# A minibinder for the molybdopterin synthase catalytic subunit

The starting design is a 63-residue minibinder that rests two helices and their neighbouring loops against the catalytic subunit of molybdopterin synthase from Sordariales.

Target sequence: MATKQPTQNDECPQAPAQAEVQAQQQPQPQSSSSSSSSSSSSDPTEISEPNIYVALTHDHLNYQTTIDRVRSPEAGAIVVFAGTTRNNFNSLPVKHLSYTSYAPLALGTMLTICRSILVKHGLKGIAMVHRLGVVPIGEESILIAVSSPHRQAAWRAGEEALEECKAKVEVWKREEFAGEGGGVWRANRDGAVGVRVDEPKIGDGEGDKKEESNK

Starting binder: SRLERLRIQIIFILNGFELSIEELRAMFPEYSQEEIARVLRELREEGERLEWRPNGKIRIVRR

This is the structural model for those sequences.
């Protein structure tokens, strides 16, 4: 009972309990008003199992916490991949990317991928975290961290985890181009074809309806 | 099933966005155009309120 170095309590009693209580209470009172989809309050946004962490979040991704989830006394290597928003797509200037996901399926798919890769490569830990919402240029949309006894398995597993994530996880992205109307939602995998919005070529054979210049 | 997995995702997406067929194909490249069209048709037949907008986009209209 001698933990009484009261340097914080006496020096700055600026921790308004109301602010903390409100931060914890806000999610509950609002969702209880109609409670139509609030039986779980909100669907889970993360899953943690021994040596595996997967998450979807609208917050900035944190390198240190992601790395620490895979840290192990038995691991001599940690490999981290960070996907960041580039300022261009197909030579068009990009303002930012936006991501959306159907979390109930996406979390399960991420977990299945991580379980498979953990076993296949003998990893000590794997974490996969994807950011949702607007991701500005230079900011991270995904972090993947893996740890293993030695470096080769970590490099191979990190690459495979990324490829599997892009191929299978139910996350969609949209480029928002500078100076143009919005972008087009598309699958997150490389080479997926996007269609620019506001370009419906021909509705229902209407092209001649607007113009009678054809003879 | 494979189509049920697609159906759940399309319901989620069209409740949040209005999208053209081309955009749906871009979001689901692992599914064929026929699979997407079938799901849309079945949703309409099962009472979902799909709306084709004049700009060629589709959304689910809530009652």
């Amino acid at each position: 009972m001698a933990t009484k170095q009261p340097t914080q309590n006496d020096e700055c009693p600026q921790a308004p309990a109301q602010a903390e209580v409100q931060a914890q209470q806000q999610p509950q009172p609002q969702s209880s008003s109609s409670s139509s989809s609030s039986s779980s309050s909100s669907d889970p946004t993360e899953i943690s199992e021994p040596n595996i962490y997967v998450a979807l979040t609208h917050d900035h991704l944190n390198y240190q916490t992601t790395i620490d989830r895979v840290r192990s006394p038995e691991a001599g290597a940690i490999v981290v991949f960070a996907g960041t928003t580039r300022n261009n797509f197909n030579s068009l200037p990009v303002k930012h990317l936006s991501y959306t996901s159907y979390a109930p399926l996406a979390l399960g798919t991420m977990l299945t991928i991580c379980r498979s890769i953990l076993v296949k490569h003998g990893l000590k830990g794997i974490a996969m975290v994807h950011r949702l919402g607007v991701v500005p240029i230079g900011e991270e949309s995904i972090l993947i961290a893996v740890s293993s006894p030695h470096r080769q398995a970590a490099w191979r597993a990190g690459e495979e985890a990324l490829e599997e994530c892009k191929a299978k996880v139910e996350v969609w992205k949209r480029e928002e181009f500078a100076g143009e109307g919005g972008g087009v939602w598309r699958a997150n995998r490389d080479g997926a074809v996007g269609v620019r919005v506001d370009e419906p070529k021909i509705g229902d054979g209407e092209g001649d309806k607007k113009e009678e210049s054809n003879k | 099933s494979r189509l049920e997995r697609l159906r759940i995702q399309i319901i989620f997406i069209l409740n949040g966005f209005e999208l053209s067929i081309e955009e749906l194909r871009a979001m689901f490249p692992e599914y064929s155009q026929e699979e997407i069209a079938r799901v849309l048709r079945e949703l309409r037949e099962e009472g979902e309120r799909l709306e084709w907008r004049p700009n060629g986009k589709i959304r689910i209209v809530r009652r």

On the binder's first helix, R5 touches target L105, hydrogen-bonds to T109 and forms a salt bridge with E170, while binder I8 and F12 lie against target Y102. Binder Q9, I13, M27 and F28 gather around target W172, a strand residue. The second helix and the loop after it follow a target loop from V184 to R189.

All structures and effects described here are predicted, and none is measured. Each step applies one or more swaps to the running best, initially the starting design.

## 1. I13E/M27S

The I13E/M27S variant is predicted to bind much more weakly and is set aside. Both original residues touch target W172, and M27 also reaches W185 and R186. The variant cannot be placed reliably, so its contacts are unknown. A charge and a small hydroxyl probably cover tryptophan poorly, though their effects cannot be separated.

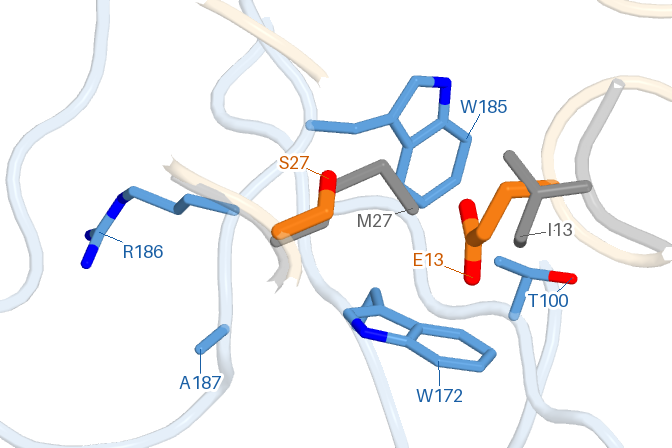
I13E/M27S laid onto the earlier pose near target W172, W185 and R186, with old side chains gray, new ones orange and target residues blue. Dashes in these pictures mark polar contacts in a single prediction; the text follows the consensus of the predictions, so the two can differ.

## 2. F12H/I13M

With F12H/I13M, predicted binding is essentially unchanged, and the starting design stays. On the first helix, H12 keeps the contact with target Y102 and replaces packing against S101 with a hydrogen bond to its backbone. Binder M13 touches target T100 as well as W172, and the pose shifts. The swaps may each be neutral or may offset one another.

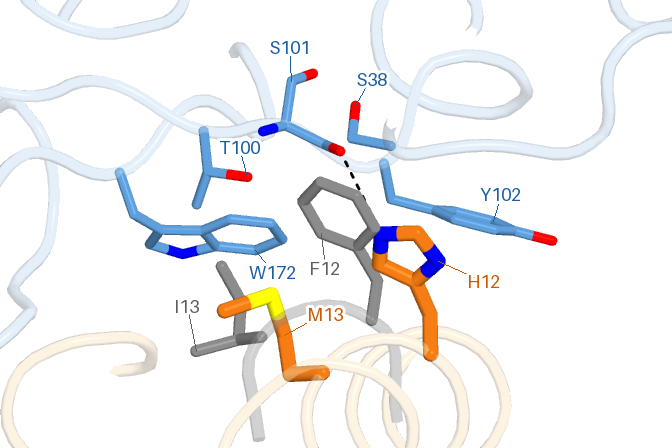
F12H/I13M beside target T100, S101, Y102 and W172.

## 3. E30D

E30D is expected to enhance affinity and enters the running best. The glutamate, in the loop after the second helix, only grazes target R189, whereas aspartate forms a salt bridge with it as the pose shifts. Both are negatively charged, so the shorter side chain probably presents its carboxylate in a more favourable geometry.

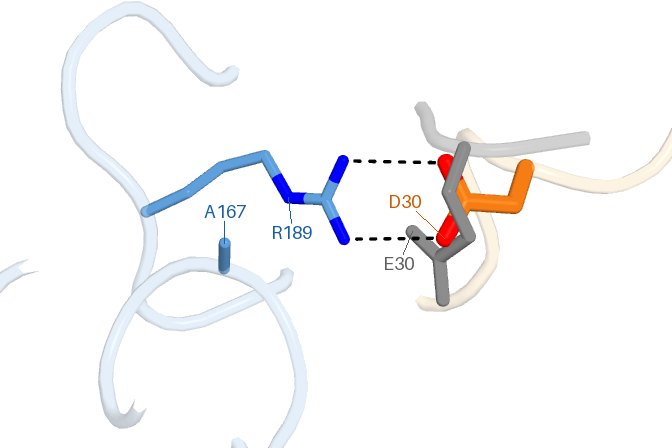
E30D near target A167 and R189.

## 4. I8A/D30E

Predicted binding is much weaker after I8A/D30E, and neither swap is kept. A8 still touches target Y102, and this time E30 retains the salt bridge to target R189. However, the binder moves and its P29 loses contact with R189. A smaller hydrophobic surface at position 8 and the reversal of the previous swap could both contribute.

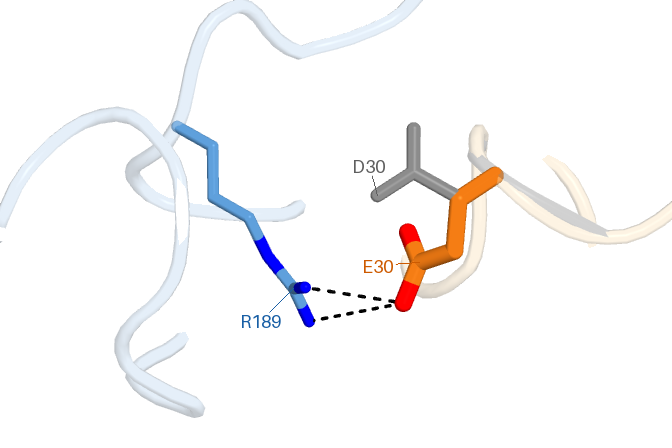
D30E at target R189, with the old binder laid onto the new pose.

## 5. E23V

E23V is expected to reduce affinity greatly, so E23 remains. This second-helix glutamate lies against target V184, whereas valine meets W185, V195 and V197 in a shifted pose. Binder A26 gains target V195, but both A26 and M27 lose target R186. The new hydrophobic contacts seem to come at the expense of a better seating of the helix.

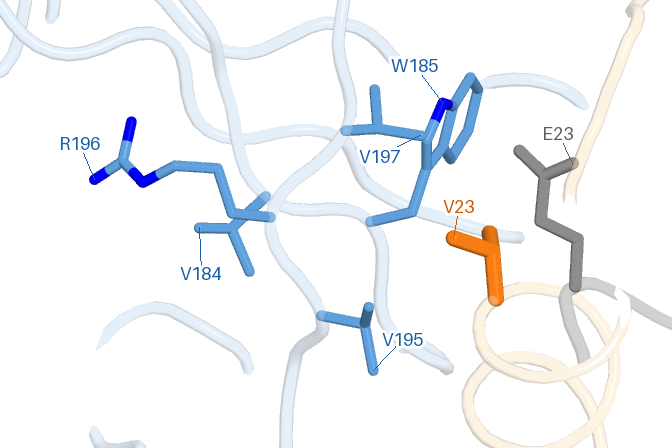
E23V among target V184, W185, V195 and V197.

## 6. F28D

With F28D, the design is predicted to bind much more weakly, and the swap is dropped. The loop phenylalanine rests against target W172, and no dependable pose emerges with aspartate. This single swap suggests that a small, charged group, which is costly to remove from water, cannot stand in for an aromatic ring here.

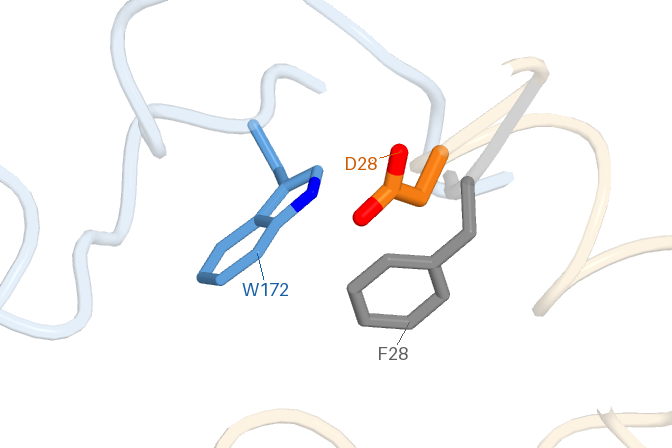
F28D laid onto the earlier pose beside target W172.

## 7. M27Y/F28I

M27Y/F28I makes predicted binding much weaker and is discarded. In the running best, both residues touch target W172, and M27 also makes a backbone hydrogen bond to it and contacts W185 and R186. The variant's placement is uncertain. Both replacements are largely nonpolar, so shape probably matters as well as hydrophobicity, although either swap could be responsible.

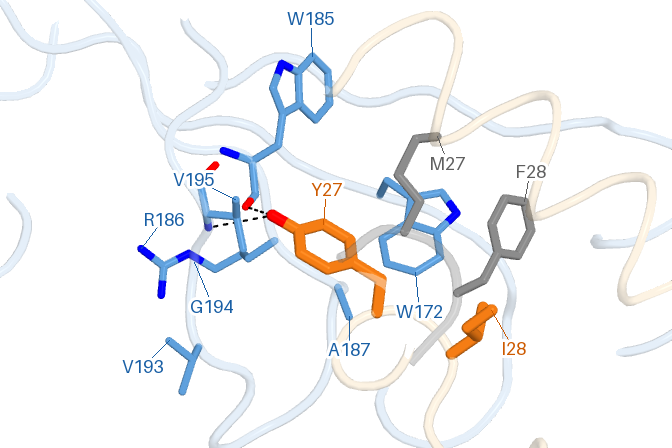
M27Y/F28I with target W172, W185, R186 and A187.

## 8. R5Y/F28D

R5Y/F28D is expected to reduce affinity sharply, leaving the running best as it is. Binder R5 touches target L105 and pairs with E170, while binder F28 meets target W172. The variant has no trustworthy pose. Tyrosine cannot form the salt bridge, but F28D is already very damaging alone, so little can be concluded about position 5.

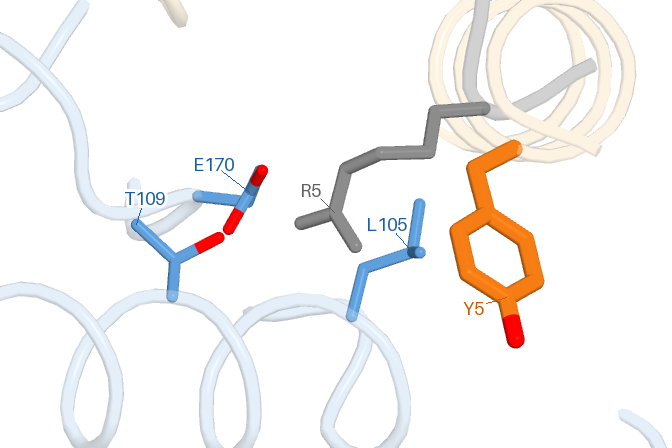
R5Y near target L105, T109 and E170.

## 9. F17W/I21Q

The F17W/I21Q design is predicted to bind more weakly and is not carried forward. At loop position 17, tryptophan touches target T100 and W185 just as phenylalanine does. Position 21, on the second helix, has no lasting target contact before or after. The pose shifts, but the contacts do not explain the loss.

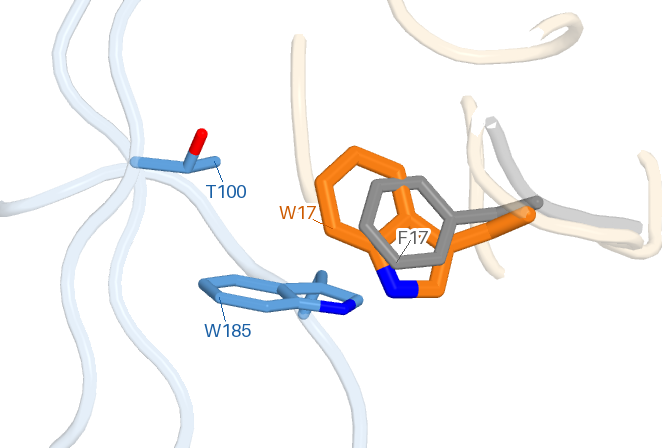
F17W beside target T100 and W185, with the old binder laid onto the new pose.

## 10. A26V

Predicted binding is weaker with A26V, so alanine stays. Valine preserves the contact with target R186 and the hydrogen bond between the binder's backbone and that of target A187, and it also reaches V193. The pose shifts, perhaps because a branched side chain fits less well where the two backbones approach. Valine also suits a helix less well than alanine.

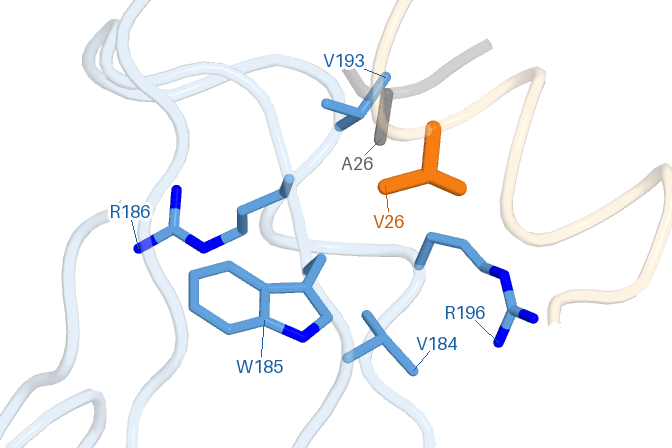
A26V near target W185, R186 and V193.

## 11. F17Q

F17Q is expected to reduce affinity and is left behind. The binder's phenylalanine lies against target T100 and W185, whereas glutamine only brushes W185. The polar, flexible side chain probably lacks the broad nonpolar face that this patch favours.

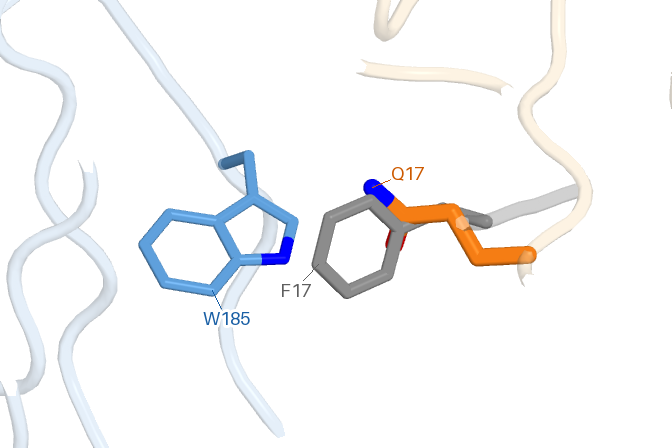
F17Q at target W185, with the old binder laid onto the new pose.

## 12. F12V/I13V

After F12V/I13V, predicted binding is much weaker, and both swaps are dropped. In the running best, F12 spans target S101, Y102 and W172, but valine reaches only Y102. Binder V13 still touches target W172, and binder I8 gains target L105. Reduced bulk along the first helix is a likely cause, although neither swap is tested alone.

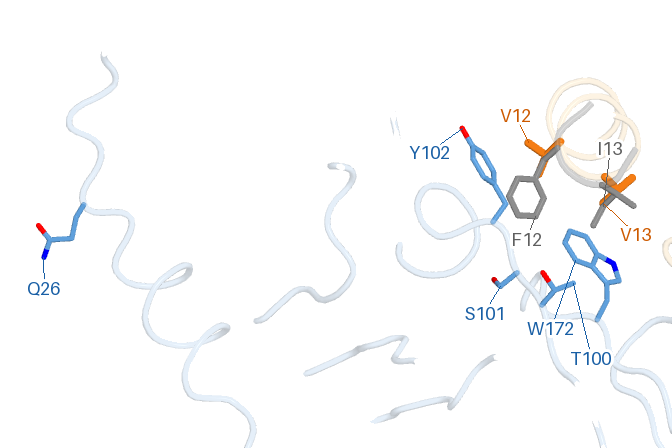
F12V/I13V facing target S101, Y102 and W172.

## 13. R5Q/D30R

The R5Q/D30R variant is predicted to bind much more weakly and is set aside. Q5 still touches target L105 but loses the salt bridge to E170. R30 loses the bridge to target R189 and only skims A167, K168, E170 and R189. The pose shifts, and binder A26 leaves target R186. Losing both charge pairs, while placing a positive charge near an arginine, plausibly explains the result.

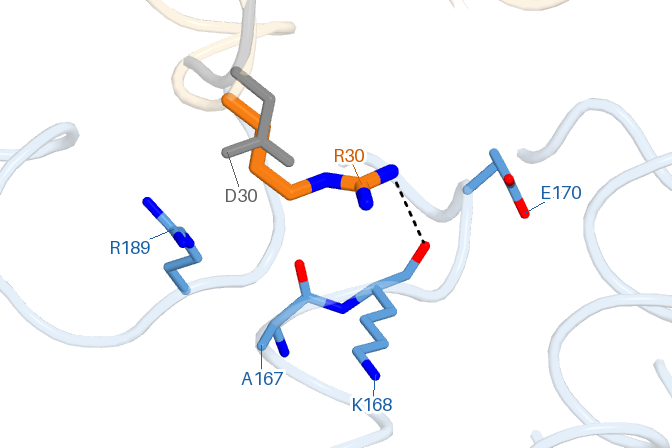
D30R among target A167, K168, E170 and R189.

## 14. Q9N/I13M

With Q9N/I13M, the design is predicted to bind more tightly, and both swaps join E30D in the running best. N9 keeps target W172 but gives up L105, which now touches binder I8 and accepts a backbone hydrogen bond from binder R5. M13 extends beyond target W172 to T100 and W185.

The shorter amide may let the first helix settle while flexible methionine reaches both tryptophans. I13M brings no net gain alongside F12H in step 2, so the credit here belongs to the pair.

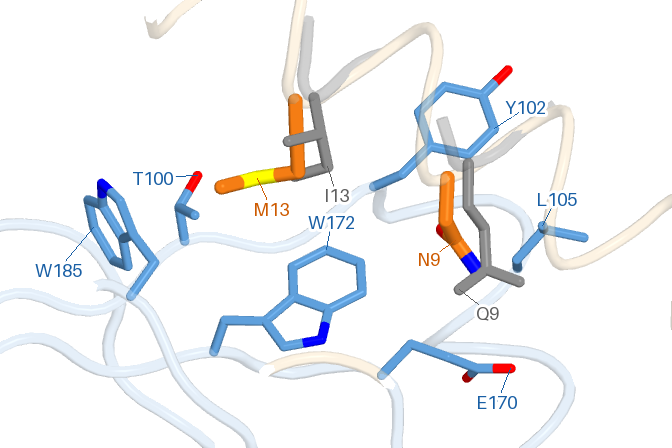
Q9N/I13M with target T100, L105, W172 and W185.

## 15. N9M/M27L

N9M/M27L is expected to reduce affinity and is not kept. M9 touches target E170 as well as W172, but binder R5 loses its hydrogen bond to the backbone of target L105. L27 preserves methionine's interactions with target W172 and W185 but misses R186. Either the longer residue at position 9 or the shorter reach at position 27 could account for the loss.

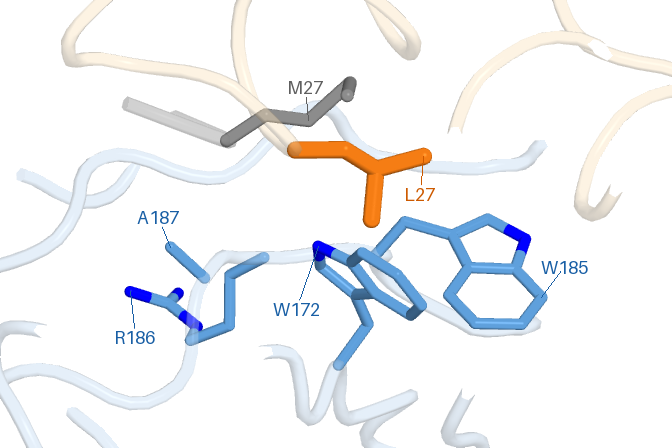
M27L beside target W172, W185 and R186.

## The final design and what the target favours

The best design overall is Q9N/I13M/E30D, from step 14. It is predicted to bind much more tightly than the starting design, and its interface is modelled with confidence.

Final binder: SRLERLRINIIFMLNGFELSIEELRAMFPDYSQEEIARVLRELREEGERLEWRPNGKIRIVRR

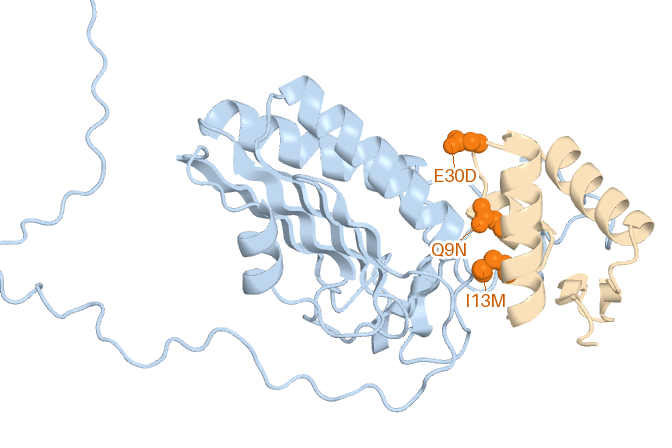
The final complex, with the target pale blue, the binder pale orange and the Q9N/I13M/E30D side chains as orange spheres.

The predictions favour a closely fitted, mostly nonpolar surface over target W172 and W185. The binder supplies it through methionines at 13 and 27 and phenylalanines at 12, 17 and 28, with a short amide at 9 accompanying M13. Binder I8 and F12 cover target Y102, although histidine at 12 is tolerated alongside M13.

Around this core, they favour complementary charges: arginine at binder position 5 for target E170, and aspartate at 30 for target R189. On the second helix, E23 and the small A26 suit the target loop from V184 to A187.

The predictions argue against acidic or smaller replacements for the hydrophobic residues around target W172, glutamine at binder position 17, and removal of both salt bridges. They also disfavour valine at 23 or 26, where added hydrophobic contact comes with a shifted pose and weaker predicted binding.